# Fitting a nanobody to a bacterial Rrf2 family regulator

This site on a bacterial Rrf2 family transcriptional regulator poses a problem of mixed chemistry. Its helices and loops set leucines and isoleucines beside charged groups, so a binder has to cover nonpolar surface while compensating any polar atoms it takes away from water. All structures and binding outcomes here are computed, not measured.

Target sequence: MLLTRASEYALLSLDVIRNSNVPMGAEQLATDLCIPKSFLAKILQSLAKKGILESRKGAHGGFILAKTIENISVREVIVAAEGKAPAVFDCTSYVATCPNGAIGT

Starting nanobody (VHH): QVQLQESGGGLVQPGGSLRLSCAASGSTSGIDFMGWYRQVPGKERELVATISRTDLTLFADSARGRFTISRGNAKNTVYLQMNNLKPEDTAVYYCWSLYGSGALRRTWGQGTQVTVSS

Folding the sequences together gives this model.
């Protein structure tokens, strides 16, 4: 599966976040990556929903890695960024019909 | 602009090892990620491994634990070390790069055949 623009920015965001000593907000990441904040915010929220990132609340909030890089597969990053699974039938590739579709919007 | 040249493919028995190389030329200082896709005939390309400018490495589940990805001393060459190869690893392997921060571009190598067969 070829990367989309969303998957490319998800990879770039992971690289920036893992090198940060503090949680990274969507606004600063969007500035660093030169893309609209709203576009990037959707990607980051999806990565958090899939357990790749963790969202921290508050004045010093933002995103951090939810698990070590060794436990992050490249495929789960792509699927999270694109909002769909590969072309095999399962509940995760069929987001509109899965019972937990209300969890991460 | 970036150009990629692959090498190191070949025929190997199950359990064997191969090392693929990818040399980048051109405007290589702007490369954000390099990596490897593979394609089995009749199937979609799969991103197998990738490495960032700061040495973040990510792998497909099928490759984790068996493959490693690294950079050469000059940082414009990337290596994919494939160990404990299996018949299902048989594919054309394409080097890939993501570069041009702010205006991201992609480029591909020509592909190198890896065949794992007894």
């Amino acid at each position: 599966m070829l990367l989309t623009r969303a998957s490319e920015y998800a990879l770039l965001s992971l690289d920036v976040i893992r090198n940060s000593n503090v949680p990274m907000g969507a606004e600063q990441l969007a500035t660093d990556l030169c893309i609209p904040k709203s576009f990037l915010a959707k990607i980051l929220q999806s990565l958090a929903k899939k357990g790749i990132l963790e969202s921290r609340k508050g004045a010093h909030g933002g995103f951090i890695l939810a698990k070590t890089i060794e436990n992050i597969s490249v495929r789960e990053v792509i699927v999270a960024a694109e909002g769909k699974a590969p072309a095999v039938f399962d509940c995760t590739s069929y987001v509109a019909t899965c019972p937990n579709g209300a969890i991460g919007t | 602009q970036v150009q990629l040249q692959e090498s190191g493919g070949g025929l190997v028995q199950p359990g064997g090892s191969l090392r693929l190389s990818c040399a980048a030329s051109g405007s290589t200082s702007g490369i954000d990620f390099m990596g490897w896709y593979r394609q089995v005939p009749g199937k979609e390309r799969e991103l197998v491994a990738t490495i960032s400018r700061t040495d973040l490495t990510l792998f497909a589940d099928s490759a984790r634990g068996r493959f490693t990805i690294s950079r050469g001393n000059a940082k414009n060459t990337v290596y994919l070390q494939m160990n404990n190869l299996k018949p299902e690893d048989t594919a054309v392997y394409y080097c890939w790069s993501l570069y041009g921060s702010g205006a991201l571009r992609r480029t591909w190598g020509q592909g190198t055949q890896v065949t794992v067969s007894s």

Numbering is sequential along each chain, with no antibody scheme applied. Residues belong to the binder unless marked as the target's. Each candidate is built on, and compared with, the best design so far: the incumbent.

## D32H

D32, in CDR1, rests against target L12. When D32H is modeled, the complex is about as stable as before, so the starting design stays. Histidine makes the same contact, which suggests that the negative charge is dispensable.

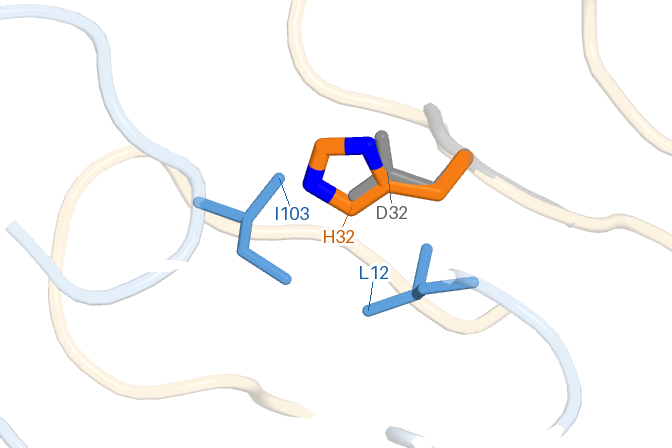
Overlay of D32H near target L12 and I103, with the old side chain gray, the new one orange and target residues blue. These views use one predicted model apiece and draw its polar contacts as dashes; the discussion ignores those that don't recur across predictions.

## F33M/T57M/L104E/R106N

F33 covers target L11 and L12, and T57 in CDR2 grazes target I69. In CDR3, L104 lies against target Y9 and L12 and hydrogen-bonds through its backbone to target R5. R106 bonds to the backbone of target L3 and forms a salt bridge with target E8.

Predicted binding verdict: much worse. M33 retains only target L11, M57 still just grazes, and E104 and N106 hold no lasting contacts. Framework Y37 also loses its bond to target L3. Stripping so many contacts probably explains the drop, though no single substitution can be blamed.

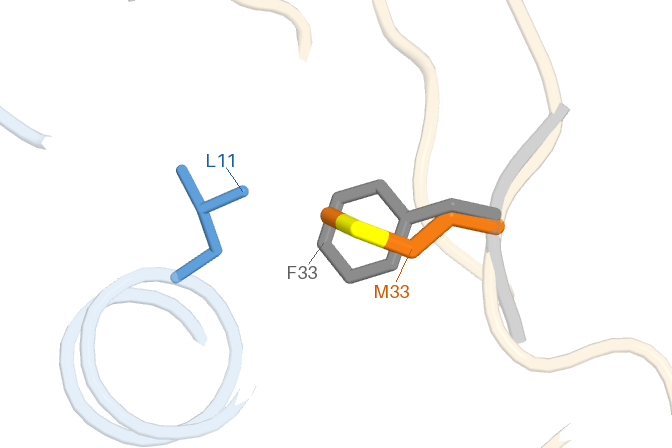
Overlay of F33M beside target L11.

## L98S

L98, in CDR3, packs against target E8. The L98S variant's affinity is predicted to sink far below the incumbent's. Serine hydrogen-bonds to target E8 and the G102 backbone bonds to target Y9, but L104 leaves target L12. The new bonds apparently cannot replace leucine's packing and its support of the loop.

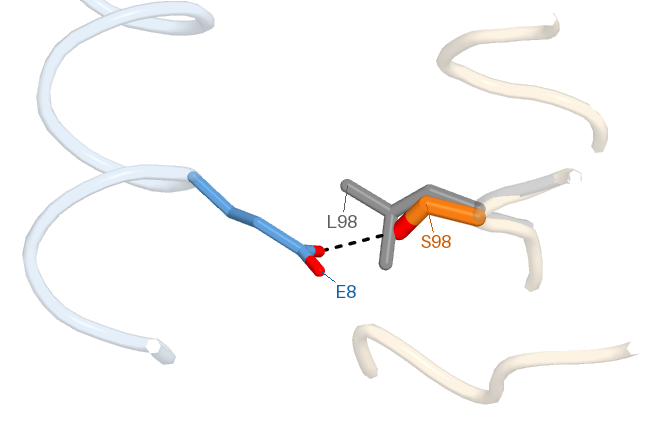
Overlay of L98S beside target E8.

## R106L

R106 engages both the target L3 backbone and the target E8 carboxylate. Modeling R106L strongly destabilizes the complex, and no reliable binding geometry emerges. Leucine's side chain cannot donate hydrogen bonds, so it probably leaves those polar partners unsatisfied.

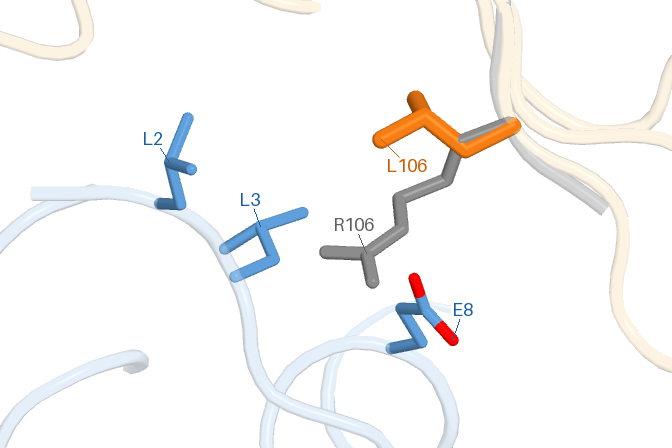
Overlay of R106L near target L2, L3 and E8.

## F33W

F33 spans target L11 and L12. The computed verdict on F33W: steady, so the incumbent stands. Tryptophan packs on target L11 and bonds to its backbone, while L98 picks up target L12. In CDR2, T54 gains packing on target D15 but loses a bond to target R18, and L56 leaves target L14 and D15. Gains and losses seem to cancel.

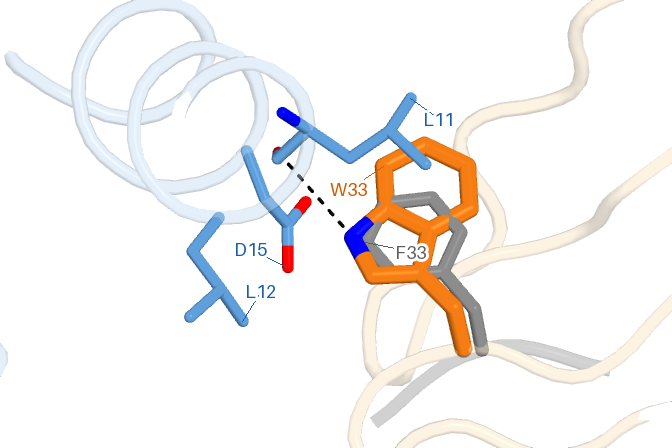
F33W with target L11, L12 and D15.

## L56M

L56, in CDR2, sits among target L14, D15, R18 and I69. Predicted affinity rises with L56M, which becomes the incumbent. Methionine touches the same residues, so the contacts alone do not explain the gain. Its longer, unbranched side chain may settle more comfortably among them.

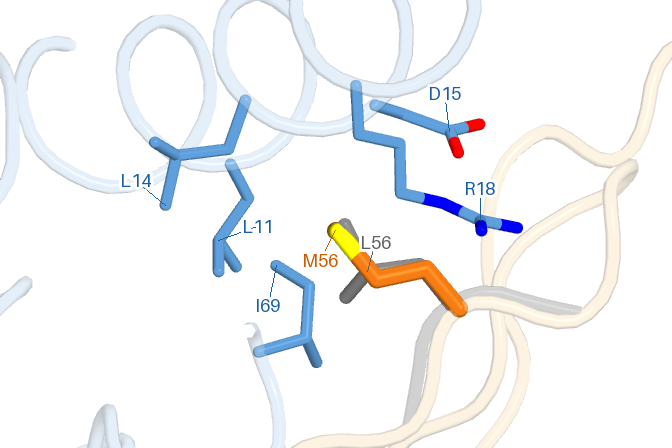
Overlay of L56M among target L11, L14, D15, R18 and I69.

## S52R

S52, in CDR2, hydrogen-bonds to target D15 and sits snugly against it. With S52R, the modeled complex is greatly destabilized and has no dependable pose. Arginine might look like a natural partner for aspartate, but there is probably too little room where serine fits against the helix.

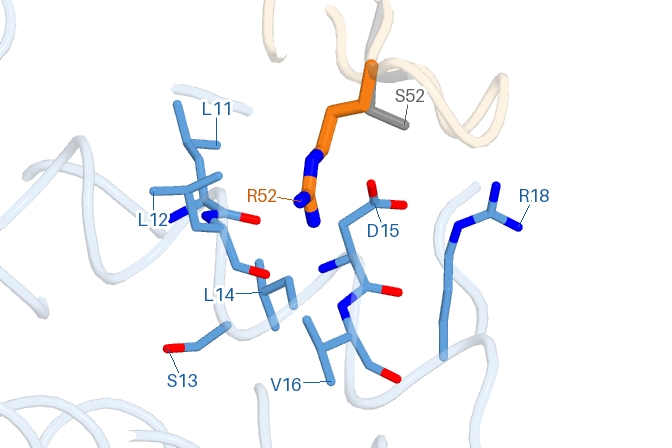
Overlay of S52R against the target helix around L11, D15 and R18.

## R53H

Neighboring R53 only brushes target D15. Predicted binding holds steady with R53H, and the substitution is not kept. Histidine is just as peripheral, suggesting that arginine's charge contributes little here.

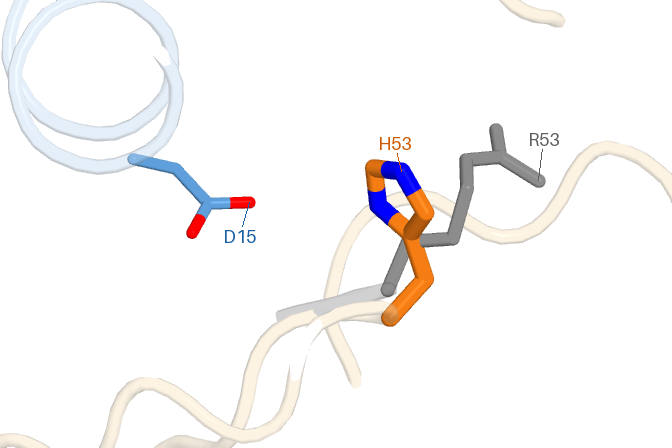
R53H near target D15.

## S52P/F59L/L98G/S101D

S52 bonds to target D15, and F59 in CDR2 pairs backbone to backbone with target V74. L98 packs on target E8, while S101 in CDR3 skims target L33.

Affinity is expected to fall far below the incumbent's, and the binder cannot be placed with confidence. Losing serine's hydroxyl and leucine's bulk are both plausible causes, but this candidate cannot separate the substitutions.

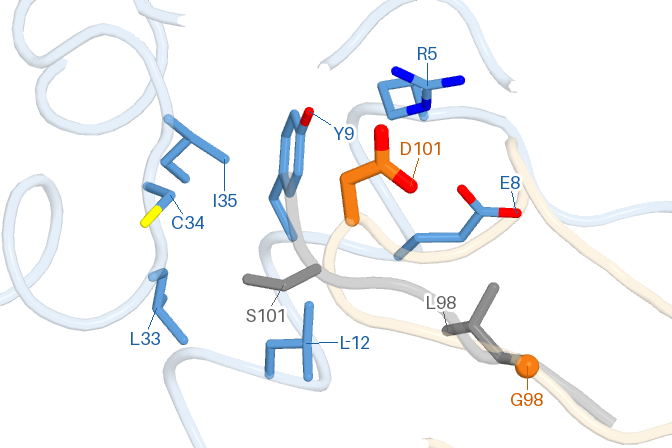
Overlay of S101D and L98G near target E8, Y9, L12 and L33.

## M56R/F59M/L98F/R106H

M56 nestles among target L14, D15, R18 and I69, and F59 pairs with target V74. L98 and R106 both meet target E8, with R106 also bonding to target L3.

In the model, this combination severely destabilizes the complex, leaving no credible pose. Placing arginine beside target R18 could be one cost, although any of the substitutions may contribute.

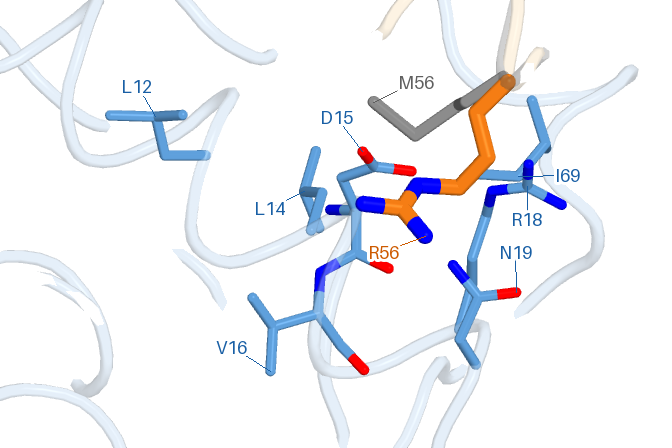
Overlay of M56R near target L14, D15, R18 and I69.

## R106Q

R106 supplies the salt bridge to target E8 and a bond to the target L3 backbone. Predicted verdict on R106Q: improved, making it the new incumbent.

Glutamine hydrogen-bonds to both partners and also packs on target L2 and L3. The pose shifts, costing Y37 its contacts with those leucines and framework R45 its backbone bond to target M1. Taken with R106L, this suggests that the position needs hydrogen bonding at a suitable reach, and can do without charge.

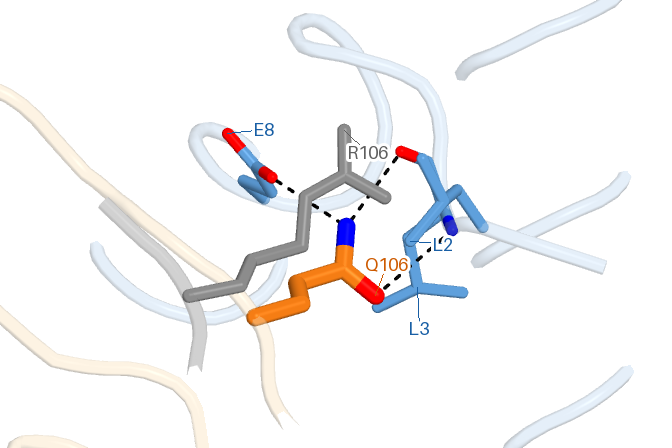
R106Q with target L2, L3 and E8.

## F59N

F59 holds target V74 through a backbone hydrogen bond. The F59N variant's predicted affinity drops below the incumbent's. The bond survives, so the contacts offer no explanation. Perhaps the ring helps support the nanobody's own structure.

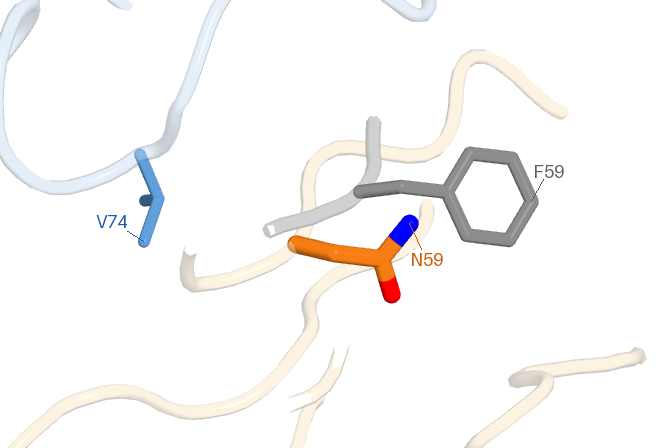
F59N beside target V74.

## T57P

T57 has only a glancing contact with target I69. Modeling T57P leaves stability essentially unaffected, and the incumbent remains. Proline is similarly marginal. Elsewhere, framework L47 gains target L3 and R64 bonds to the target E70 backbone. Against that, L104 leaves target Y9 and L12, Q106 loses its bond to target E8, and D32 approaches that like-charged glutamate. These changes may offset one another.

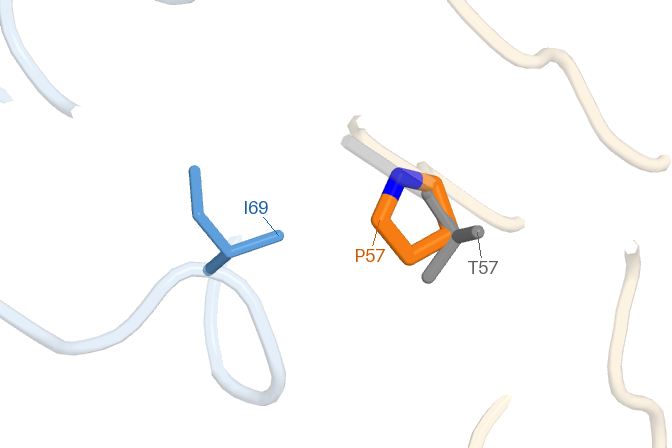
T57P beside target I69.

## L58N

L58, in CDR2, lies on target I72 and V74. Computed binding is far worse with L58N, and no trustworthy pose is found. An amide is probably a poor substitute for leucine on this nonpolar patch, where it would shed water with little in return.

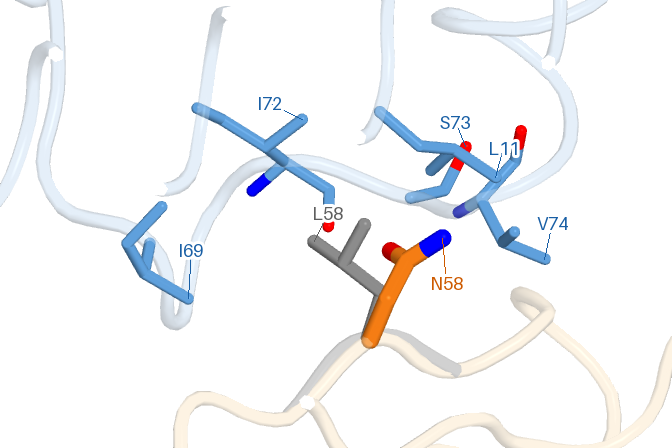
Overlay of L58N near target L11, I69, I72 and V74.

## L58Y/F59R/G102N/L104V

L58 and F59 engage target I72 and V74, while G102 in CDR3 barely reaches target I103. L104 bonds to target R5 and packs on target E8, Y9 and L12.

Predicted affinity sinks far below the incumbent's, with no well-defined complex. Tyrosine may crowd one patch while valine underfills another, but neither effect is isolated.

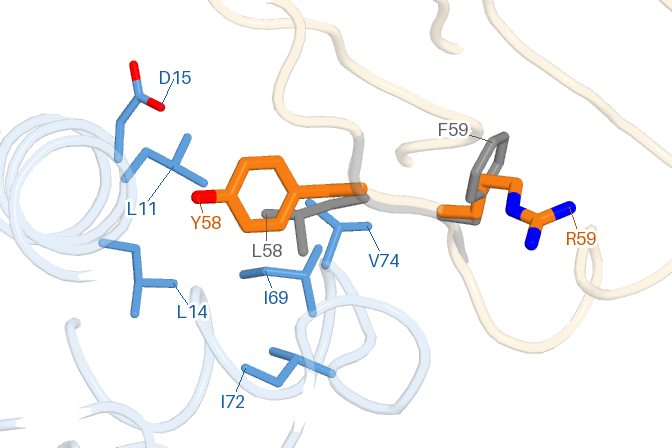
Overlay of L58Y and F59R near target L11, I69, I72 and V74.

## G102L

G102 sits at the fringe, near target I103. When G102L is modeled, the complex is about equally stable, so glycine stays. Leucine merely brushes target C34, probably burying too little surface to matter.

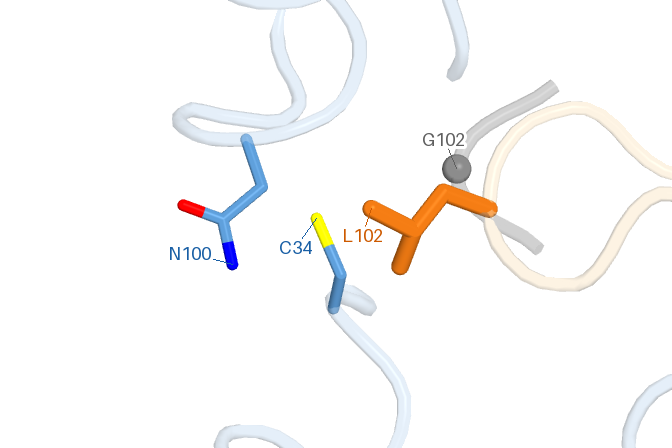
G102L near target C34 and N100.

## G102M

The same glycine, hardly in contact with target I103, now becomes methionine. Predicted binding verdict: steady, with no change of incumbent. Methionine does pack on target C34, but an added contact at this edge appears to be worth little.

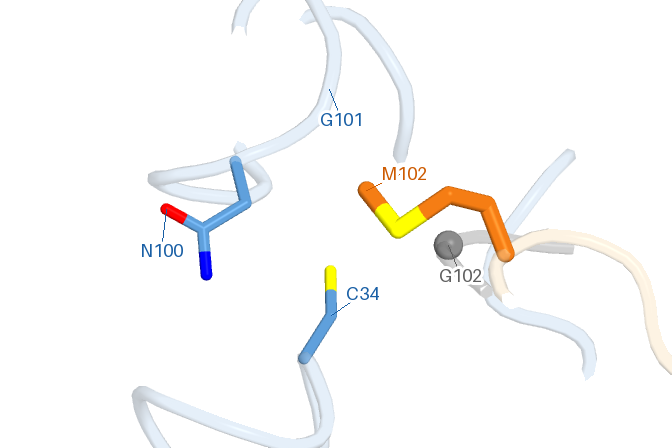
G102M near target C34, N100 and G101.

## D32H/T57P/G100R/S101A

D32 touches target L12 and T57 skims target I69. In CDR3, G100 has no persistent contact, and S101 rests on target I103.

Affinity is predicted to rise above the incumbent's, and all four substitutions are carried forward. R100 bonds to the target L33 backbone, P57 packs on target I69, H32 keeps target L12, and A101 loses contact. T54 trades a bond to target R18 for packing on target N19. D32H and T57P were each neutral alone, so the new arginine bond is an appealing explanation, but the credit belongs to the set.

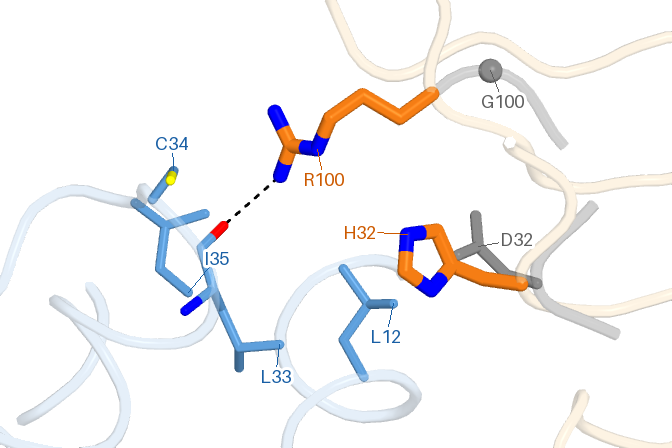
G100R and D32H with target L12, L33, C34 and I35.

## L98Y

L98 still packs against target E8. Modeling L98Y destabilizes the complex, so leucine stays. Tyrosine bonds to target E8 and packs on it and target L12, while T54 reverses its earlier trade. However, L104 loses its bond to target R5 and its packing on target E8. As with serine, a new bond to the glutamate comes with a disturbed L104, suggesting that L98 helps position that neighbor.

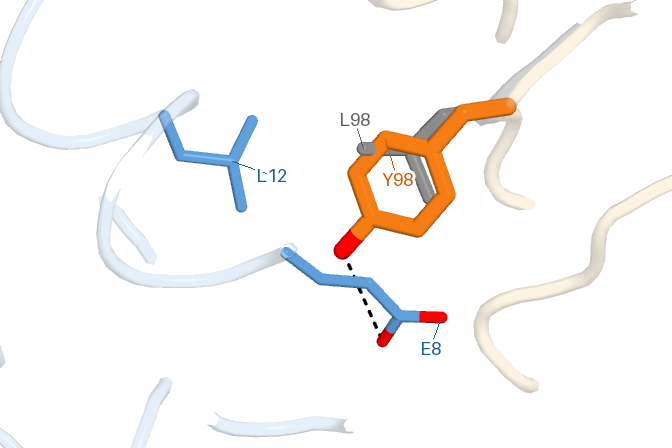
L98Y with target E8 and L12.

## What this target wants from a binder

The best design carries D32H/L56M/T57P/G100R/S101A/R106Q. Its interface is modeled with confidence, and it is predicted to bind far better than the starting nanobody.

Final sequence: QVQLQESGGGLVQPGGSLRLSCAASGSTSGIHFMGWYRQVPGKERELVATISRTDMPLFADSARGRFTISRGNAKNTVYLQMNNLKPEDTAVYYCWSLYRAGALRQTWGQGTQVTVSS

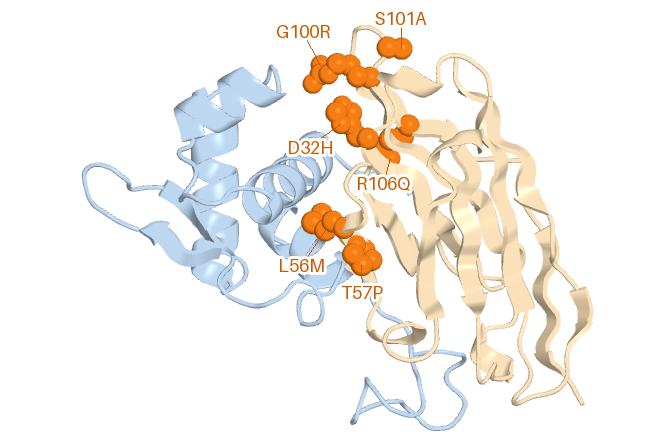
The final complex, with the target pale blue, the binder pale orange and side chains that differ from the start as orange spheres.

In CDR2, the predictions favor a small hydrogen-bonding residue at 52 facing target D15, flexible methionine at 56, and leucine at 58 over target I69, I72 and V74. Phenylalanine is preferred to asparagine at 59, although the contact there is through the backbone. T54 adds bonds to target D15, R18 and N19, but is never varied.

Across the rest of the interface, they favor an aromatic residue at 33 against target L11, leucine at 98, and glutamine at 106 bridging target L3 and E8. L104 is worth preserving, though it is only changed in combinations. Positions 32, 53, 57 and 102 tolerate the single substitutions tried, and R100 helps only as part of a set, as far as these candidates show.

The predictions argue against bulk at 52, a polar amide at 58, a purely nonpolar side chain at 106, and giving up L98 for an extra hydrogen bond.